# Shaping a minibinder for a rhodanese domain-containing protein

The starting design is a helical minibinder of 86 residues that rests mainly its second helix and C-terminal end against the target, a rhodanese domain-containing protein from Alphaproteobacteria.

Target sequence: MQTSITSEELADMGDVTILDVRKKPAYDEDTVVIAGPAWRDPATIDDWASGLVGDLNVDKDGDRPVVCYCVRGHEVSQGASEELRRLGIDARYLEGGIDGWKATRGRLAPKP

Starting design: MSLEEVFEEFLRLWEEVDRRGYGLDPRFGKALDDAEFLYEMALKRGPEVIRRVAEALRRSIEILRRALRTGRADVDRLFEIQKEFN

Structure prediction before any mutation:
């Protein structure tokens, strides 16, 4: 099972669920997100992860990967994706994080 | 020292720096919050992440020990260490 995804790969994907799992200080410092999903605080993953499983089960495209990103694709998003995979989700982390995505000129949206 | 022993030492020193008023930066409490996150994350991830977080906490302990000698915590340095995991 693929556990990571590159910015180039993500840019080529159609419908995909993207989760911003940056730690709160990093999320608060920035003004943009990838694609516009709600931020999902990695410190409280145990509170929201099971609800995500339910949400994906009702989506007709629910077998598409979920992509987690943090700032640089280090332990925070790796850990979030690993936890989601333990729950049975095809979750991957974005290599290089949002910093890498910005460097490739990937599409950004304002924080909600 | 185990990850738990390292974290307990970090917390003890953080509390002493705070009690003496040597934090001086309004973000000093956030540095503790982030250290707690890294500790909990490491326990969920396993030996490699445990090792990396323990080493990061040891470097943070030296910053706190220096604060007790100098009267001022280097909060920017604490955050730079913590950002290695972002």
């Amino acid at each position: 099972m693929q556990t990571s995804i590159t910015s180039e790969e993500l840019a080529d994907m159609g419908d995909v669920t993207i989760l911003d799992v940056r730690k709160k200080p990093a999320y608060d410092e920035d003004t943009v997100v990838i694609a516009g999903p709600a931020w999902r605080d990695p410190a409280t993953i145990d509170d929201w992860a099971s609800g995500l499983v339910g949400d994906l089960n009702v989506d007709k495209d629910g077998d598409r990967p979920v992509v987690c990103y943090c700032v640089r694709g280090h332990e925070v998003s790796q850990g979030a994706s690993e936890e989601l995979r333990r729950l049975g989700i095809d979750a991957r982390y974005l290599e290089g994080g949002i910093d890498g995505w910005k460097a490739t000129r990937g599409r950004l949206a304002p924080k909600p | 020292m185990s990850l738990e022993e390292v974290f307990e030492e970090f917390l003890r020193l953080w509390e002493e720096v705070d009690r003496r008023g040597y934090g001086l930066d309004p973000r000093f409490g956030k540095a503790l919050d982030d250290a707690e996150f890294l500790y909990e994350m490491a326990l969920k991830r396993g030996p490699e992440v445990i090792r990396r977080v323990a080493e990061a906490l040891r470097r943070s302990i030296e910053i706190l020990r220096r604060a007790l000698r100098t009267g001022r915590a280097d909060v920017d340095r604490l955050f730079e260490i913590q950002k290695e995991f972002n």

All structures and binding outcomes here come from prediction, not measurement.

On binder helix 2, Phe37 and Met41 cover target Val76, while Asp34, Lys44 and Arg45 form salt bridges with target Lys23, Asp46 and Glu82, respectively. Helix 3 reaches target Glu75 through Val49 and Arg52. The binder's last residues hydrogen-bond to the backbone of target His74, Glu75 and Val76.

Every change is to the binder. Each candidate is made from, and compared with, the baseline: the best design so far.

## Candidate 1

What does Arg45Gln do?

Prediction: The design is predicted to bind far worse. Binder Arg45 lies along target Gln78 and Gly79, pairs with Glu82 and hydrogen-bonds to the Glu75 backbone. The variant has no reliable placement, plausibly because the shorter, neutral glutamine cannot supply that salt bridge.

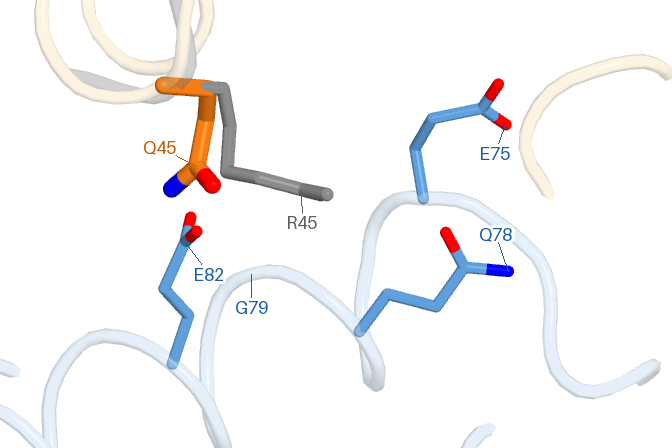
Arg45Gln overlaid on the baseline pose, with the old side chain gray, the new one orange, and target Glu75, Gln78, Gly79 and Glu82 blue. These views use one predicted model apiece and draw its polar contacts as dashes; some don't hold up in repeat predictions, and the text doesn't count them.

## Candidate 2

How do Phe37Tyr, Arg52Tyr and Asn86Ala fare together?

Prediction: The modelled interaction gets much weaker, leaving the new contacts uncertain. Tyrosine cannot reproduce binder Arg52's salt bridge with target Glu75, and alanine lacks the amide with which Asn86 reaches target Lys23. Either loss, or the hydroxyl added at 37, could contribute.

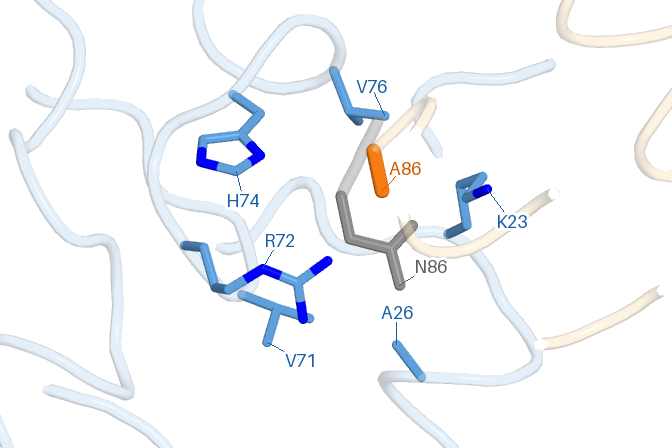
Asn86Ala overlaid near target Lys23, Val71 and His74.

## Candidate 3

What follows from Phe37Lys, Glu84Leu and Phe85Ile?

Prediction: Predicted binding is sharply reduced, and no clear pose emerges. Binder Phe37 nestles among target Lys23, Pro42, Ala43 and Val76. Lysine would bring charge to a largely nonpolar patch, beside another lysine, though the other changes may also matter.

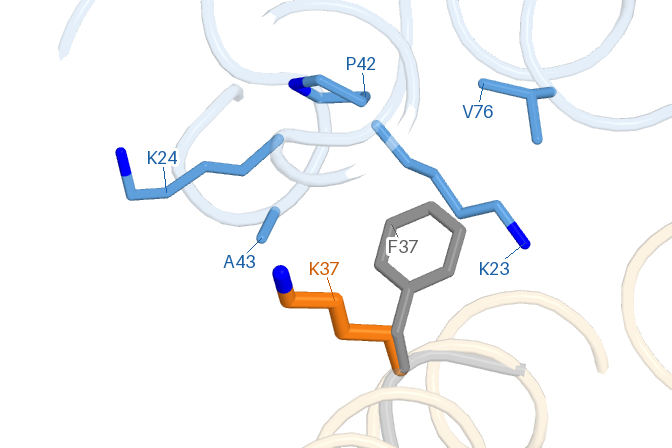
Phe37Lys overlaid among target Lys23, Pro42, Ala43 and Val76.

## Candidate 4

Where do Phe37Tyr, Arg45Tyr and Val49Ala leave the design?

Prediction: It comes out far behind in the prediction, with its placement unresolved. Losing binder Arg45's charge opposite target Glu82 is a likely factor, as in candidate 1. The effects of altering ring 37 and trimming Val49, which touches target Glu75, cannot be separated.

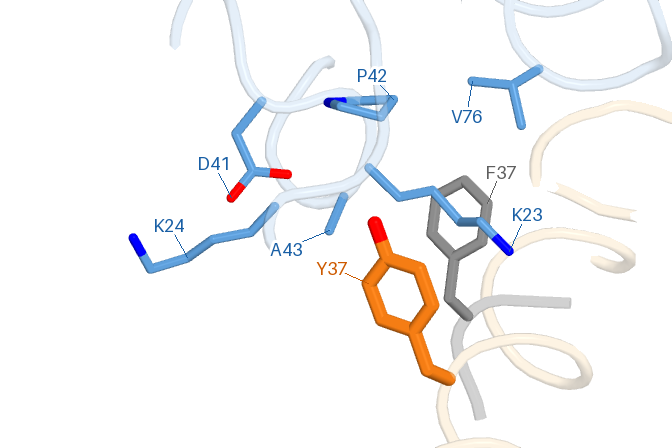
Phe37Tyr beside target Lys23, Pro42, Ala43 and Val76.

## Candidate 5

What happens with Phe37Trp, Arg45Lys and Val53Leu?

Prediction: This candidate is much less likely to bind, by the model, and finds no convincing fit. Each change keeps its chemical class but alters shape. Tryptophan may crowd the patch around target Pro42, and lysine lacks arginine's broad hydrogen-bonding head for target Glu82. Binder Val53 has no consistent target contact to lose.

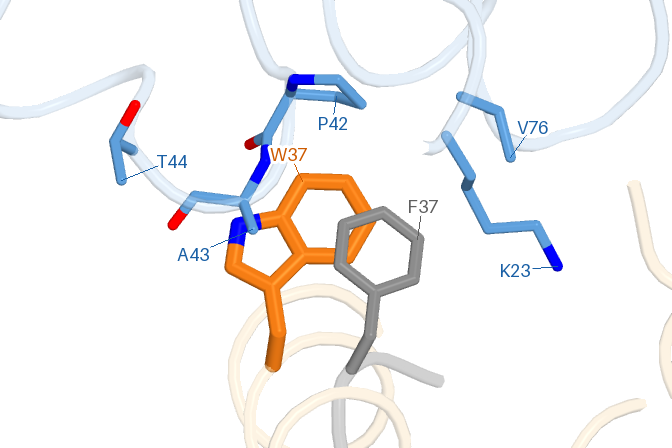
Phe37Trp overlaid against target Lys23, Pro42, Ala43 and Val76.

## Candidate 6

How does the design respond to Asp34Glu, Phe37Leu and Phe85Tyr?

Prediction: Predicted binding is greatly reduced. In the baseline, binder Asp34 and Phe37 both touch target Lys23, so lengthening one and shrinking the other might disturb a shared fit. Binder position 85 also gains a hydroxyl, and without a dependable pose the cause stays open.

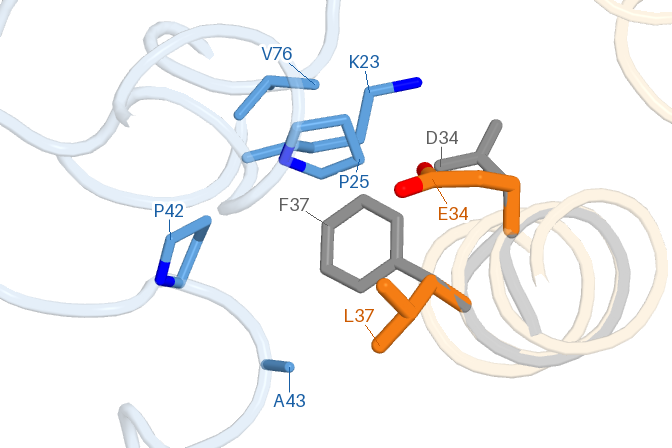
Phe37Leu and Asp34Glu overlaid near target Lys23, Pro25 and Val76.

## Candidate 7

What comes of Arg45Lys, Glu84Ser and Phe85Lys?

Prediction: The result is a far weaker modelled interaction, with no settled arrangement. The changes remove binder Phe85's ring from against target Glu75 and shorten the basic side chain facing target Glu82. Binder Glu84 bonds to target His74 through its backbone, which serine could in principle still do.

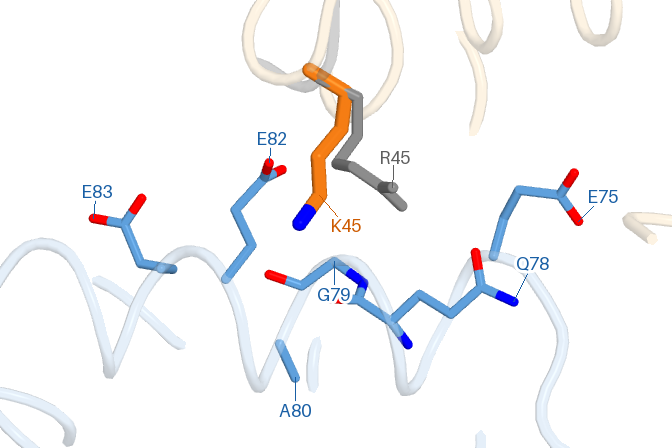
Arg45Lys overlaid beside target Glu75, Gly79 and Glu82.

## Candidate 8

What if Arg45Gln is combined with Arg52Met?

Prediction: The pair is predicted to bind much worse. Neutral residues replace the binder's salt-bridge partners for target Glu82 and Glu75, and the docking becomes uncertain. Arg45Gln is already costly alone, so this says little about binder Arg52.

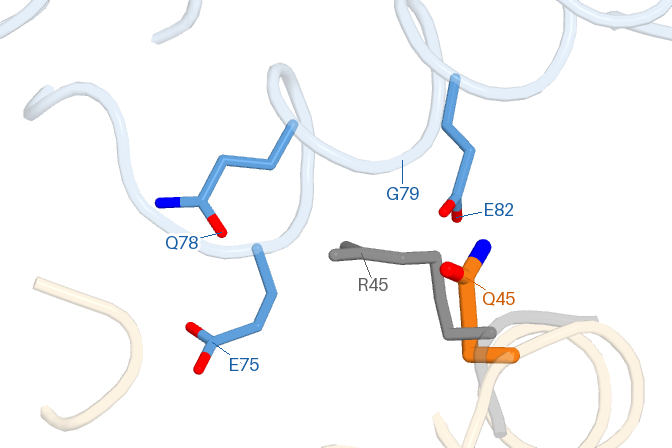
Arg45Gln overlaid near target Glu75, Gln78 and Glu82.

## Candidate 9

How does Phe85His fare alone?

Prediction: By the model, binding becomes far less likely. Binder Phe85 leans on target Glu75 and makes backbone hydrogen bonds with Glu75 and Val76. The smaller, more polar histidine yields no trustworthy pose, suggesting that the phenyl ring helps hold this backbone in position.

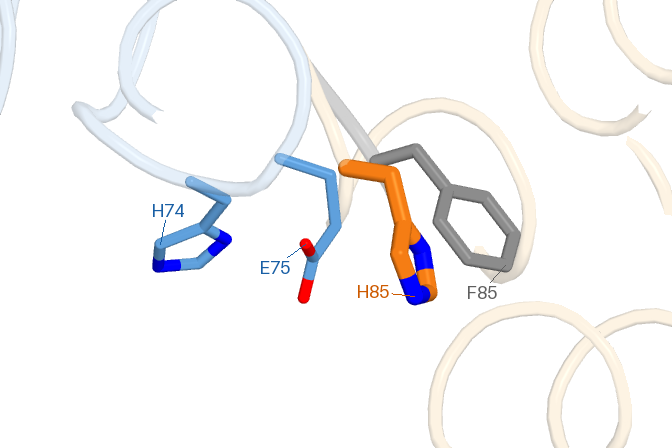
Phe85His next to target His74 and Glu75.

## Candidate 10

What is the effect of Asn86Asp?

Prediction: Predicted binding is improved. Binder Asn86's hydrogen bond to target Lys23 becomes a salt bridge, while its contacts with target Val71 and His74 persist. Aspartate has nearly the same shape, so it probably adds charge attraction without upsetting the fit. This design becomes the baseline.

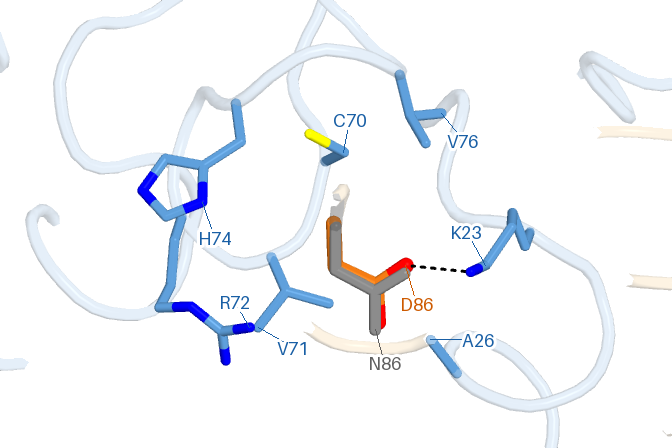
Asn86Asp among target Lys23, Val71 and His74.

## Candidate 11

What do Asp34Glu, Leu38Tyr and Arg45Lys do together?

Prediction: They put the design far behind in the prediction. Binder Asp34 pairs with target Lys23 and Leu38 only grazes it, so larger residues might crowd that lysine. The swap opposite target Glu82 is another suspect, but the pose is too uncertain to decide.

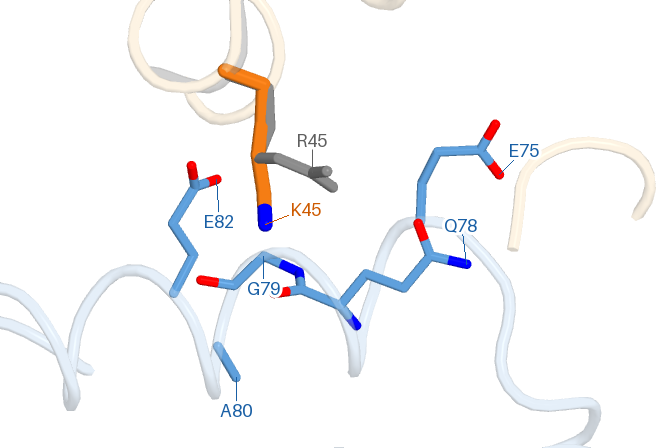
Arg45Lys overlaid along target Gln78, Gly79 and Glu82.

## Candidate 12

How do Glu84Pro, Phe85Tyr and Asp86Trp compare with the baseline?

Prediction: The modelled interaction gets far weaker, and the binder cannot be placed reliably. Tryptophan gives up the salt bridge to target Lys23 and adds bulk. Proline may also distort the end of binder helix 4, whose backbone meets target His74 through Val76.

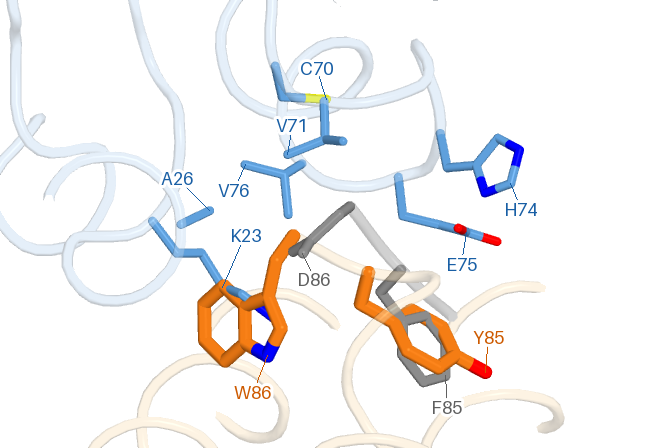
Asp86Trp and Phe85Tyr overlaid near target Lys23, His74 and Glu75.

## Candidate 13

What happens with Lys44Asn?

Prediction: This variant is predicted to bind far worse. In the baseline, binder Lys44 pairs with target Asp46, and its backbone hydrogen-bonds to target Arg86. No firm pose remains, and the inability of short, neutral asparagine to keep the salt bridge is a plausible reason.

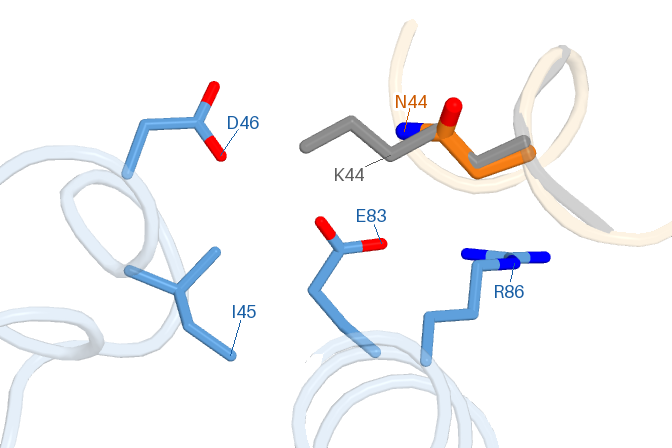
Lys44Asn overlaid beside target Asp46 and Arg86.

## Candidate 14

Where do Phe37Val, Lys83Asp and Glu84Leu lead?

Prediction: Predicted binding is steeply reduced, and the new geometry is unclear. Binder Lys83 has a baseline salt bridge with target Glu29, which aspartate would tend to repel. Valine would also cover less of the patch around target Pro42. No single change can be blamed.

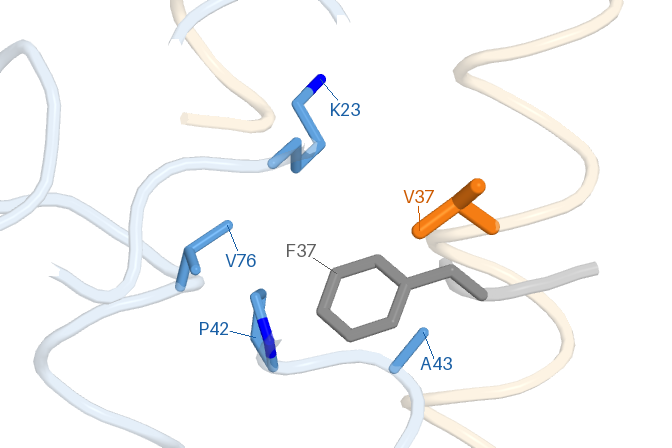
Phe37Val facing target Lys23, Pro42, Ala43 and Val76.

## Candidate 15

What follows from Leu3Asp and Val49Ala?

Prediction: The design comes out ahead in the prediction. Binder position 3 has no lasting target contact before or after. Ala49 gives up valine's contact with target Glu75, and binder Arg45 stops touching target Gln78, so the contacts do not explain the gain. Both changes enter the baseline.

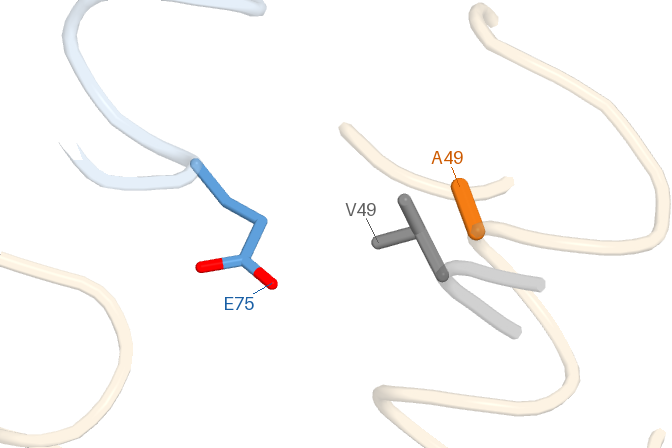
Val49Ala near target Glu75.

## Candidate 16

How does the pairing of Phe37Tyr and Asp86Met fare?

Prediction: It is much less likely to bind, by the model, and lacks a well-defined pose. Methionine cannot replace aspartate's charge opposite target Lys23, while tyrosine brings a hydroxyl toward the patch around target Pro42 and Ala43. Either or both may be responsible.

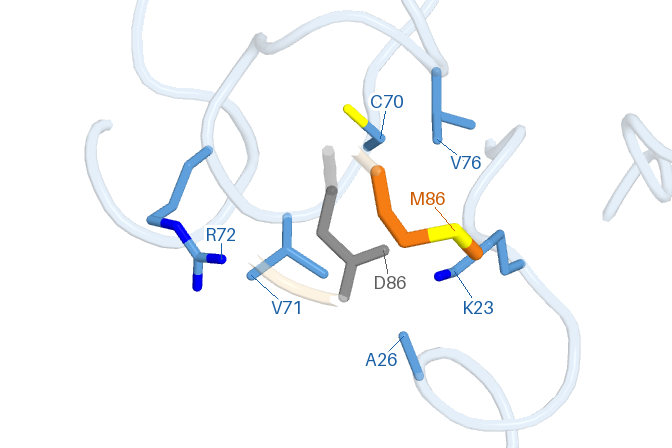
Asp86Met overlaid near target Lys23, Val71 and Arg72.

## Candidate 17

What comes of Phe85Tyr with Asp86Leu?

Prediction: The modelled interaction weakens greatly. The original binder residues hydrogen-bond to the backbone of target His74 through Val76, but their replacements cannot be confidently located. Leucine's lack of charge for target Lys23 is a reasonable explanation, although tyrosine may contribute.

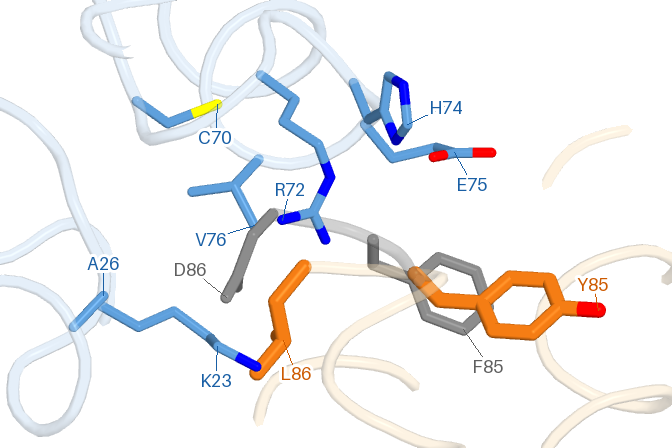
Asp86Leu and Phe85Tyr overlaid beside target Lys23, His74 and Glu75.

## Candidate 18

What is the effect of Arg58Glu, Ser60Gln and Gln82Leu?

Prediction: The combination is predicted to bind better. Binder positions 58 and 60 make no regular target contact in either design. Binder Gln82's backbone hydrogen bond to target Lys23 gives way to a glancing touch from leucine. Meanwhile, binder Asp34 and Phe79 gain packing against target Pro25, and binder Leu38 against target Lys23. The helices may sit more snugly, though no change can be credited alone. All three are kept.

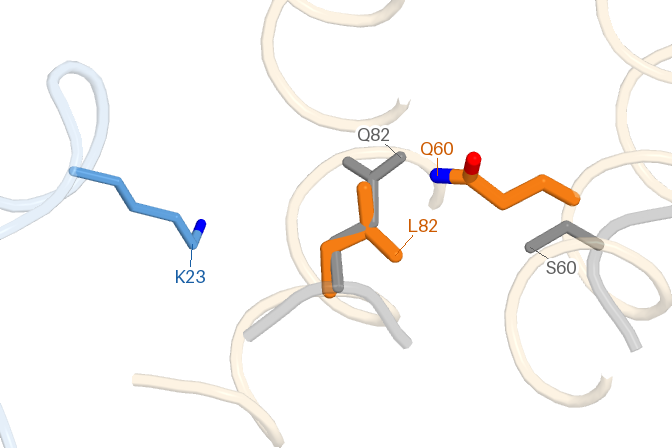
Gln82Leu and Ser60Gln, shown with target Lys23.

## The resulting design

Candidate 18 is the best overall and is predicted to bind far better than the starting design. It carries Leu3Asp, Val49Ala, Arg58Glu, Ser60Gln, Gln82Leu and Asn86Asp.

Final sequence: MSDEEVFEEFLRLWEEVDRRGYGLDPRFGKALDDAEFLYEMALKRGPEAIRRVAEALERQIEILRRALRTGRADVDRLFEILKEFD

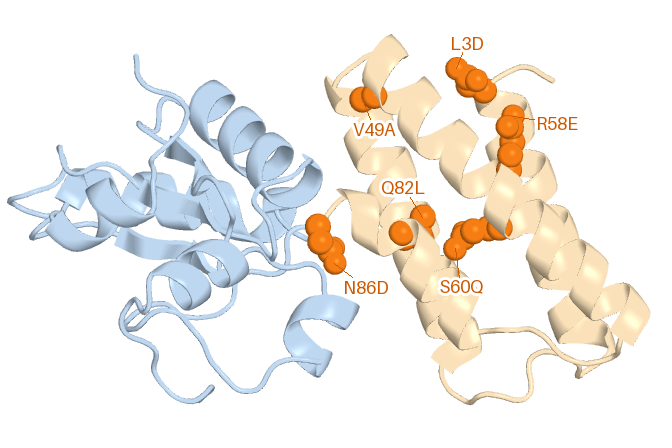
The whole final complex, with the target pale blue, the binder pale orange and side chains that differ from the start as orange spheres.

## What this target wants

The predictions favor matched charges around a nonpolar core. Target Lys23 is met by short acids at binder positions 34 and 86, and Asn86Asp is the only gain traced to a single change. Long basic side chains, binder Lys44 and Arg45, suit target Asp46 and Glu82, and replacing either with a neutral amide greatly reduces predicted binding. Binder Arg52 and Lys83 pair with target Glu75 and Glu29, though neither is tested alone.

For packing, the predictions favor phenylalanine at binder positions 37 and 85, accompanied by nonpolar Leu38, Met41 and Phe79. The case for Phe85 includes an isolated change, while that for Phe37 rests on combinations.

They argue against removing salt-bridge charges, putting hydrophobic bulk at binder position 86, or assuming that similar residues, such as tyrosine for phenylalanine or lysine for arginine, are interchangeable. Further room for change appears to lie at the interface's edge and beyond it.